The target was the ATP-dependent Clp protease proteolytic subunit from Passiflora.

Target sequence: MPLGVPKVPFHLPGDDDENWVDLYNRLYKKRMLFLTQEVNSEVANQLASLFIYLNMEESTKDFDLFINSPGGWILPGMTIYNSMTLVDSNVRTICTGLAASMASFILAAGASSKRLAFPHARVMMHQPHGRFSDVVDDDKDDKKDDKKDNKKDDDNHNKDDSARELFVEMEELTAIQENIVKIYAAKTGQPRETILADLERDSFMSATEAQAHGIVDFIGRWES

Starting nanobody, numbered sequentially along its chain: EVQLVESGGGVVQPGGSLRLSCAASGFTLSNYIMYWYRQAAGIERELIASILPNGAIHYVKSVKGRFTISRDNSENTMYLQMNSLRAEDTGLYYCAKAIASGYITISEFRNPVDYWGQGTLVTVSS

Structure prediction before any mutation:
């Protein structure tokens, strides 16, 4: 049975009473943020809003971004990336379990020397996927010769507009994917050709392999 | 036995250049993340540049395009070439070594410097 959001005790200075507050509210106050689900517009907007708000309150203290995510959509992932790079503070990225696809990109995008993977974490570089509009769905257009007989010239406008919109979307996605390759190369120190091969191969890396590859800087250990 | 010795600081006019050196002994410099920090009077030390074992480099916005970090692994020495110097670049410049080459606790991750050099003074005055 799933639990609701836990509450934790908190004492205000000079207050004898315990106050019980939302766990995440306390963690956000400590600049501890979480990407612990599939990357979608909702989580991306929440994280971007938290980055912006907390940076406005204090611009000199680091963030921690904890990552356990299979990845998700390219545009929401870029929203998280953009917010990480636009704030004045450094963002430490910490992989606690899985960082795949866009989550691997966000992990690597942490401030240099401030990226960490837990010892049993897994990292997978994978070509991020964009979503194409269904506007160009040709499922009903199996007999375009029939369309010639109808010669609904205005209907041909819709097909031309749909093809133009798909072409514009593909150009934008290609540009974003090229930027992702450039950012990976800069963040890892790997050549562009190596990054391209990594994105195509779809292999899991251990924390040690991710460190050697330049995705993270450190592997976590417990205190002795 | 680990030592970091900075040199190359001095007095320079705005727009001028300096090259700092950090000679390392007691460890192999290229196996660790290495840092340059600076400290203006009354302010905490500020990270300005880092170089990772794999050669990846990071600069803070205030020095990007003006400063260049590099290393010479055969001499076990790191460098900071500082161009287009400004008055606000005045301060003590430290090289620093990361605590670990690989494994680190969360506490260390938040404060990752193991050893500091003594610092070399850079004064930019008009």
């Amino acid at each position: 049975m799933p639990l609701g959001v836990p509450k934790v005790p908190f004492h205000l200075p000079g207050d004898d009473d315990e106050n019980w507050v939302d766990l995440y509210n306390r963690l956000y106050k400590k600049r501890m943020l979480f990407l612990t689900q599939e990357v979608n517009s909702e989580v991306a907007n929440q994280l971007a809003s938290l980055f912006i708000y907390l940076n406005m309150e204090e611009s000199t203290k680091d963030f921690d971004l904890f990552i356990n995510s299979p990845g998700g959509w390219i545009l929401p992932g870029m929203t998280i990336y953009n917010s990480m790079t636009l704030v004045d503070s450094n963002v430490r990225t910490i992989c606690t379990g899985l960082a795949a696809s866009m989550a691997s990109f966000i992990l690597a995008a942490g401030a240099s020397s401030k990226r960490l993977a837990f010892p049993h974490a897994r990292v997978m570089m994978h070509q991020p996927h964009g979503r194409f509009s269904d506007v160009v769905d040709d499922d009903k257009d199996d007999k375009k010769d029939d369309k010639k007989d109808n010669k609904k010239d205005d209907d041909n406008h819709n097909k031309d507009d749909s093809a133009r919109e798909l072409f514009v979307e593909m150009e934008e996605l290609t540009a974003i994917q090229e930027n992702i390759v450039k950012i990976y190369a800069a963040k890892t120190g790997q050549p562009r050709e190596t990054i391209l091969a990594d994105l195509e191969r779809d292999s899991f890396m251990s924390a040690t392999e991710a460190q050697a590859h330049g995705i993270v800087d450190f592997i976590g250990r417990w205190e002795s | 036995e680990v030592q970091l010795v900075e040199s190359g600081g001095g007095v320079v006019q705005p727009g001028g250049s300096l090259r700092l050196s950090c000679a390392a002994s007691g460890f192999t410099l290229s196996n660790y993340i290495m840092y340059w920090y600076r400290q203006a009077a009354g302010i905490e030390r500020e990270l300005i540049a880092s170089i990772l074992p794999n050669g990846a480099i990071h600069y803070v916005k205030s020095v990007k395009g003006r400063f260049t970090i590099s290393r010479d692994n055969s001499e076990n020495t790191m460098y900071l070439q500082m161009n287009s110097l400004r008055a606000e670049d005045t301060g003590l410049y430290y090289c620093a070594k990361a605590i670990a080459s690989g494994y680190i606790t969360i506490s260390e991750f938040r404060n990752p410097v193991d050893y500091w050099g003594q610092g070399t003074l850079v004064t930019v005055s008009s």

All structures were generated by a model, and the effects on binding were predicted from them rather than measured.

## Round 1: positions 103 and 108

The binder's CDR3 received two mutations, Y to L at position 103 and E to Y at position 108. The variant ranked lower than the starting design, which remained the incumbent. Y103 had rested against target I219 and R221, while E108 formed a salt bridge with that arginine. Removing both ring and charge may have loosened the hold on R221, but the variant could not be placed reliably on the target.

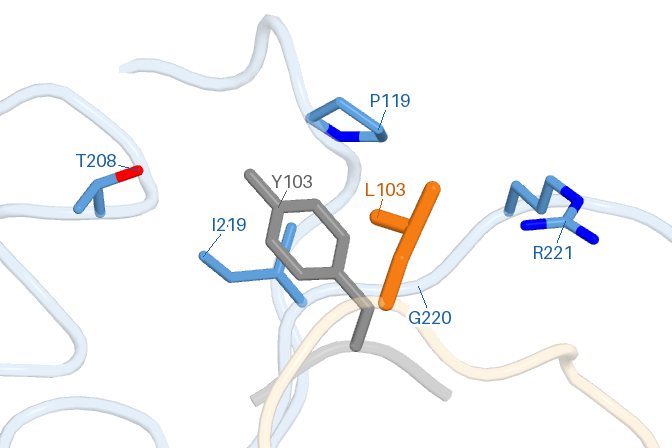
Y to L at position 103 near target I219 and R221, with the old side chain gray, the new one orange and target residues blue. Only one of the repeated predictions is pictured each time, with dashes for its possible hydrogen bonds; the text counts only contacts that most of the models share.

## Round 2: positions 35 and 101

With Y to H at position 35 in CDR1 and S to A at position 101 in CDR3, predicted binding was weaker. Y35 had grazed target S113 and F218, and S101 had grazed target Q211. Neither replacement kept a consistent contact, so even these light touches may have contributed.

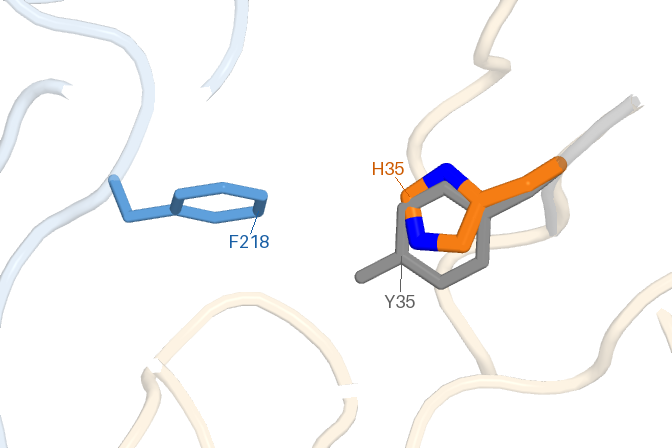
Y to H at position 35 near target F218, with the old binder overlaid on the new pose.

## Round 3: positions 108 and 109

Combining E to Q at position 108 with F to V at position 109 left the rank about level, and the incumbent stayed. Q108 lost the salt bridge to target R221. F109 had spanned target R92, I94, K114, R115, L116 and F218, whereas the smaller valine reached only L116. New contacts elsewhere, including a hydrogen bond from binder H58 to target N90, may have offset these losses.

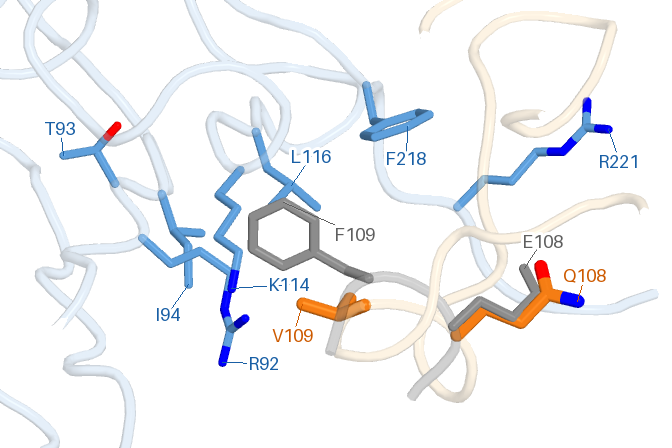
F to V at position 109 and E to Q at position 108, with target I94, L116, F218 and R221.

## Round 4: positions 103 and 104

Predicted binding hardly moved after Y to D at position 103 and I to V at position 104, and neither was retained. Like isoleucine, V104 lay against target F218 and made backbone hydrogen bonds with target I219 and R221. Such main-chain pairing can often survive a modest side-chain change. D103 added a backbone hydrogen bond to target R221, while binder G102 lost its bond to target I219, possibly an even trade.

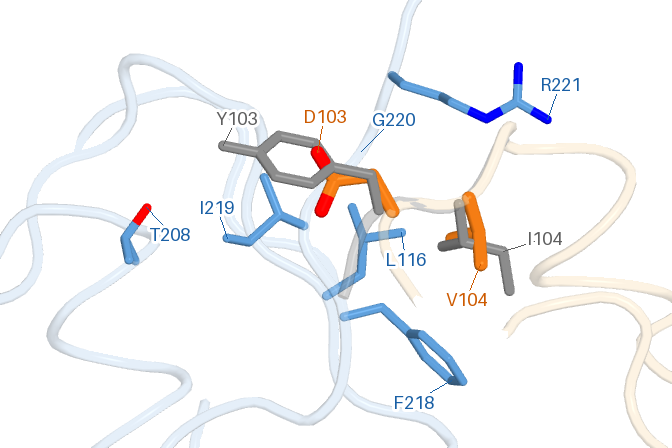
I to V at position 104 and Y to D at position 103 beside target F218, I219 and R221.

## Round 5: positions 50 and 109

A variant carrying S to T at position 50 in CDR2 and F to V at position 109 ranked lower. Threonine, like serine, only brushed target S112 and S113. V109 again kept just target L116 from the broad patch that phenylalanine had covered. That lost packing seemed the likelier cause, and a new hydrogen bond from binder S107 to target E223 apparently did not compensate.

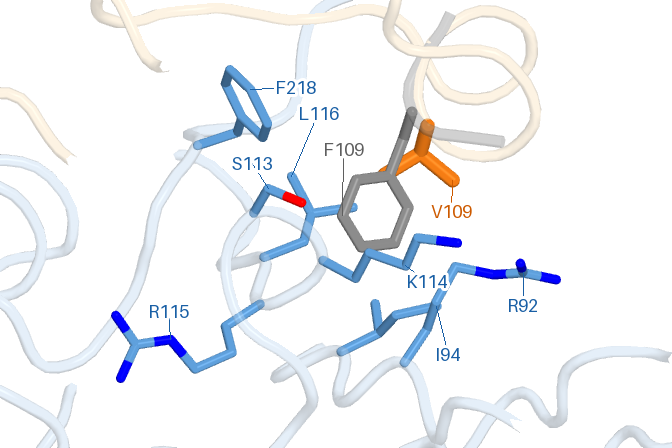
F to V at position 109 among target R92, I94, L116 and F218.

## Round 6: positions 99 and 101

The mutations I to P at position 99 and S to P at position 101 strengthened predicted binding, giving a new incumbent. P99 lightly touched target F218, where isoleucine had lacked a stable contact, and P101 skimmed target Q211 as serine had. These small differences did not explain the gain. Proline restricts the backbone, so one or both may have steadied CDR3 in a suitable shape.

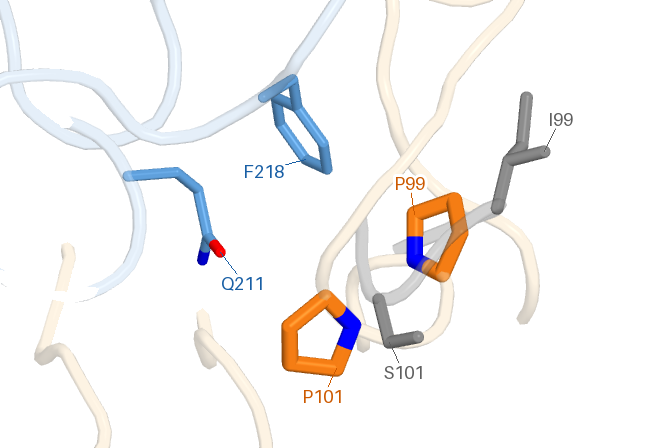
S to P at position 101 and I to P at position 99, with target Q211 and F218.

## Round 7: positions 52 and 104

Predicted binding weakened with L to N at position 52 and I to V at position 104, so both were dropped. L52 had only glancing contact with target S112, R115 and D217, whereas N52 hydrogen-bonded to D217. V104 preserved the backbone pairing and the contact with target F218. The contacts offered no clear reason for the decline, and an added hydrogen bond did not guarantee a higher rank.

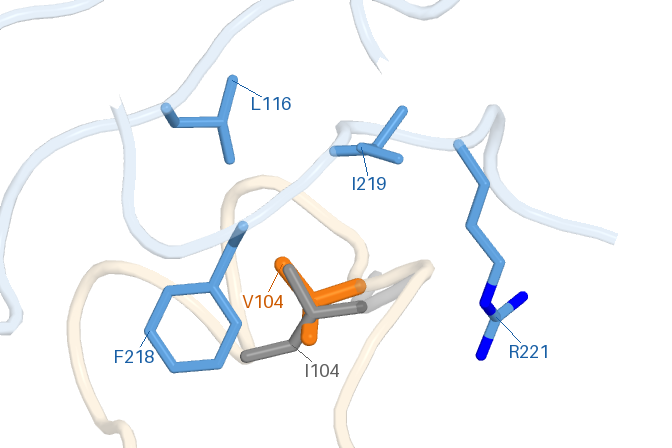
I to V at position 104 alongside target L116, F218, I219 and R221.

## Round 8: positions 54 and 103

Pairing N to T at position 54 with Y to D at position 103 produced a design that ranked higher and became the incumbent. T54 preserved a hydrogen bond to the backbone of target T188. D103 exchanged tyrosine's packing for backbone hydrogen bonds with target I219 and R221 and a salt bridge to R221. Binder A98 and P99 also settled against target F218, and P101 against target Q211.

An acid beside arginine plausibly helped, although neither mutation was tested alone. In round 4, in a different sequence background, D103 had brought neither this salt bridge nor a gain.

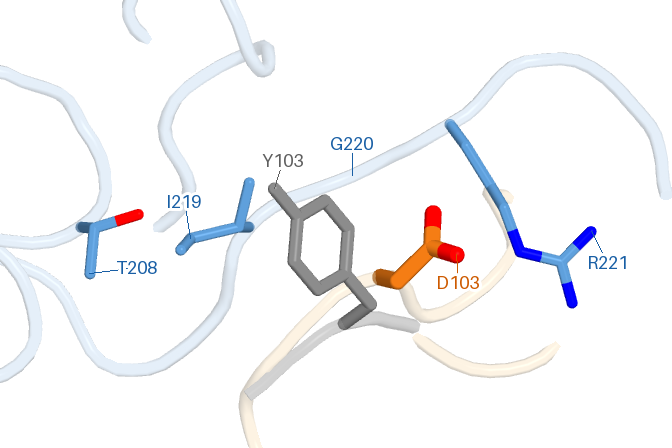
Y to D at position 103 near target I219, G220 and R221.

## Round 9: positions 52 and 58

In CDR2, L to K at position 52 came with H to Y at position 58. Predicted binding was stronger, and both joined the incumbent. Where leucine had made little contact, K52 formed a salt bridge with target D217, though it also approached the positive target R115. Y58 kept histidine's contact with target S112 but not with K187. The new charge pair may have helped, but its effect could not be separated from the tyrosine's.

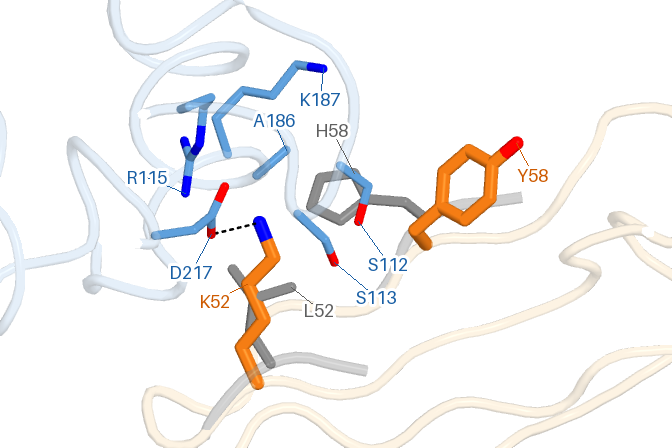
L to K at position 52 and H to Y at position 58, with target S112, R115, K187 and D217.

## Round 10: positions 104 and 109

After I to Y at position 104 and F to M at position 109, the design ranked far lower. I104 and F109 had both pressed against the hydrophobic target residues L116 and F218. No dependable binding pose emerged for the variant. Tyrosine may have been too bulky beside the paired backbones, and flexible methionine may have been a poor substitute for a flat ring.

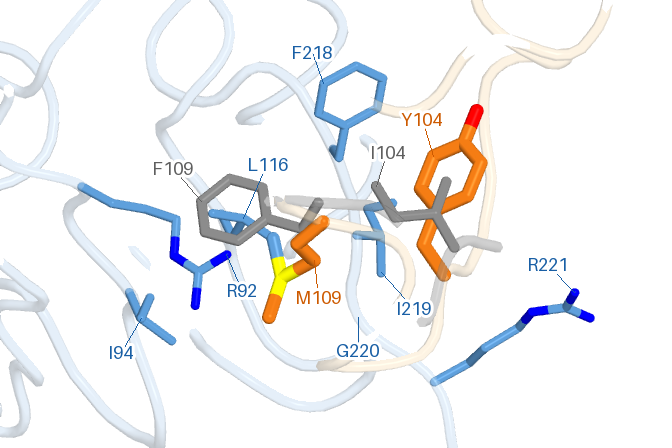
F to M at position 109 and I to Y at position 104 around target I94, L116 and F218.

## Round 11: positions 54 and 106

The mutations T to G at position 54 and I to F at position 106 made predicted binding much weaker. G54 lost the hydrogen bond to target T188. I106 had nestled against target L116, F118 and W222 and paired with the backbone of R221, but F106 lay against target F66 and I94 instead. Binder D103 also lost its backbone bond to target I219, suggesting that the larger ring may have displaced the loop, though the glycine could share responsibility.

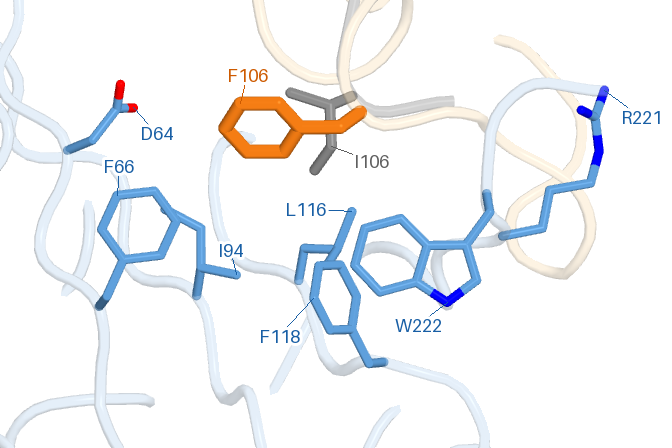
I to F at position 106 among target F66, I94, L116, F118 and W222.

## Round 12: positions 52 and 101

With K to R at position 52 and P to D at position 101, the variant ranked far below the incumbent. K52 had paired with target D217, while P101 touched target Q211 and F218 and bonded to the backbone of I219. The variant's placement was too uncertain to assign contacts. Since arginine preserved the positive charge, replacing the rigid proline with an acid seemed the likelier problem.

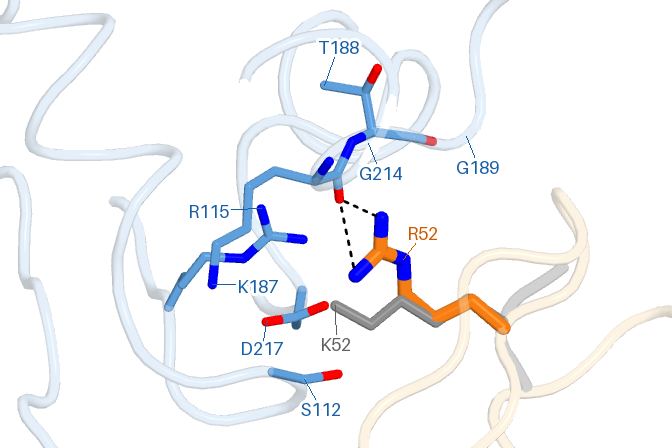
K to R at position 52 near target R115, K187 and D217.

## Round 13: positions 54 and 101

Next came T to R at position 54 and P to E at position 101, and predicted binding weakened sharply. The model again found no convincing pose. A second acid in place of P101 added to the suspicion that the proline mattered. However, a long arginine may also have fitted poorly where T54 had bonded to target T188.

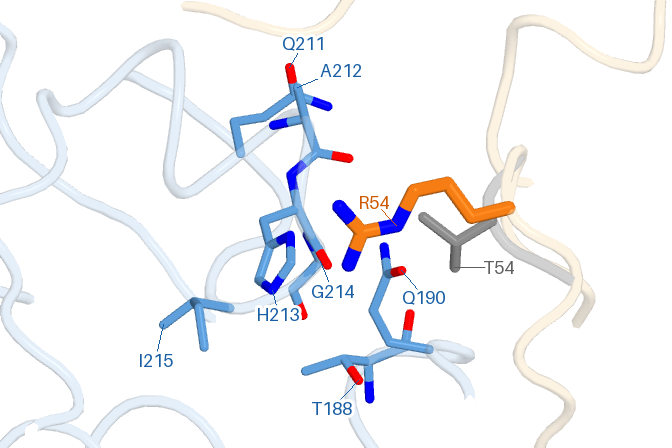
T to R at position 54 near target T188 and Q190, with the variant overlaid on the earlier design's pose.

## Round 14: positions 52 and 102

The rank was essentially unchanged by K to N at position 52 and G to E at position 102, so the incumbent was kept. N52 gave up the salt bridge to target D217, and E102, like glycine, scarcely met target I219. The bridge thus appeared dispensable here, perhaps because removing lysine also relieved repulsion from target R115, or because binder I33 regained contact with target F218.

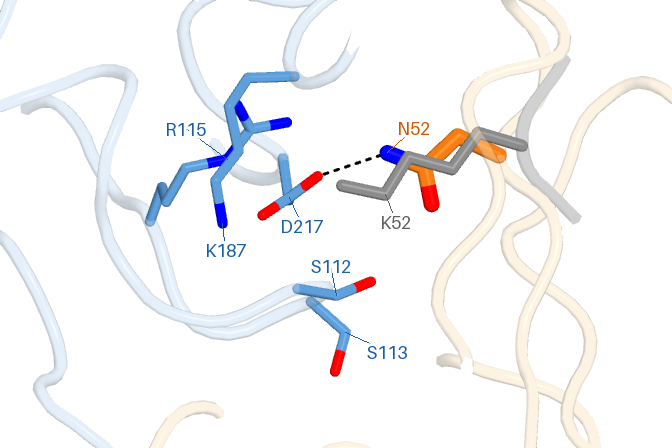
K to N at position 52 beside target R115 and D217.

## Round 15: positions 33 and 102

Introducing I to L at position 33 and G to L at position 102 gave far weaker predicted binding. L33 kept target S113 but exchanged D217 for F218, and L102 leaned on target Q211 and I219. Meanwhile, binder T54 lost its bond to target T188, and P99 its packing against target F218. The leucines may have gained local contacts by shifting the wider interface.

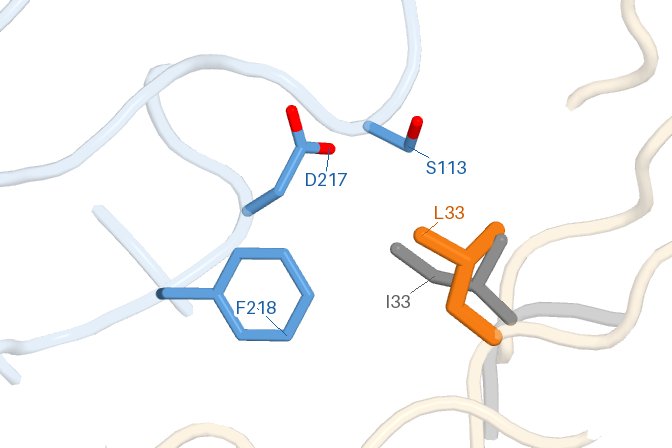
I to L at position 33 with target S113, D217 and F218.

## What the predictions favored

The incumbent from round 9 was the best design overall, ranking far higher than the start, with a confidently predicted interface. Its new residues were K52, T54, Y58, P99, P101 and D103.

Final sequence: EVQLVESGGGVVQPGGSLRLSCAASGFTLSNYIMYWYRQAAGIERELIASIKPTGAIYYVKSVKGRFTISRDNSENTMYLQMNSLRAEDTGLYYCAKAPAPGDITISEFRNPVDYWGQGTLVTVSS

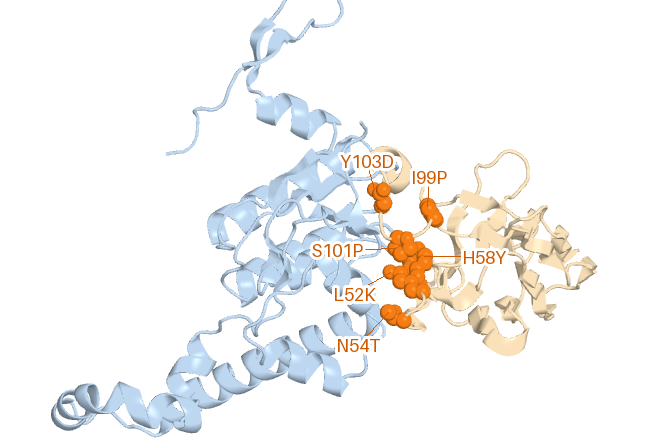
The whole final complex, with the target pale blue, the binder pale orange and side chains that differ from the start as orange spheres.

The predictions favored a CDR3 whose backbone, at positions 101, 103, 104 and 106, paired with target I219 and R221. Medium-sized aliphatic residues at binder 104 and 106 and an aromatic F109 covered the hydrophobic surface around target L116, F118 and F218. Prolines at binder 99 and 101 were favored together, and binder D103 and R110 met opposite charges at target R221 and D64. In CDR2, the best design had a small hydrogen-bonding residue at 54 for target T188, Y58 against target S112, and K52 near target D217, although that salt bridge appeared optional.

The predictions disfavored variants with larger aromatics at binder 104 or 106, acids at 101, glycine or arginine at 54, or leucines at both 33 and 102, and replacing F109 never raised the rank. Because mutations always came in pairs, these preferences were firmer for the combinations than for any single residue.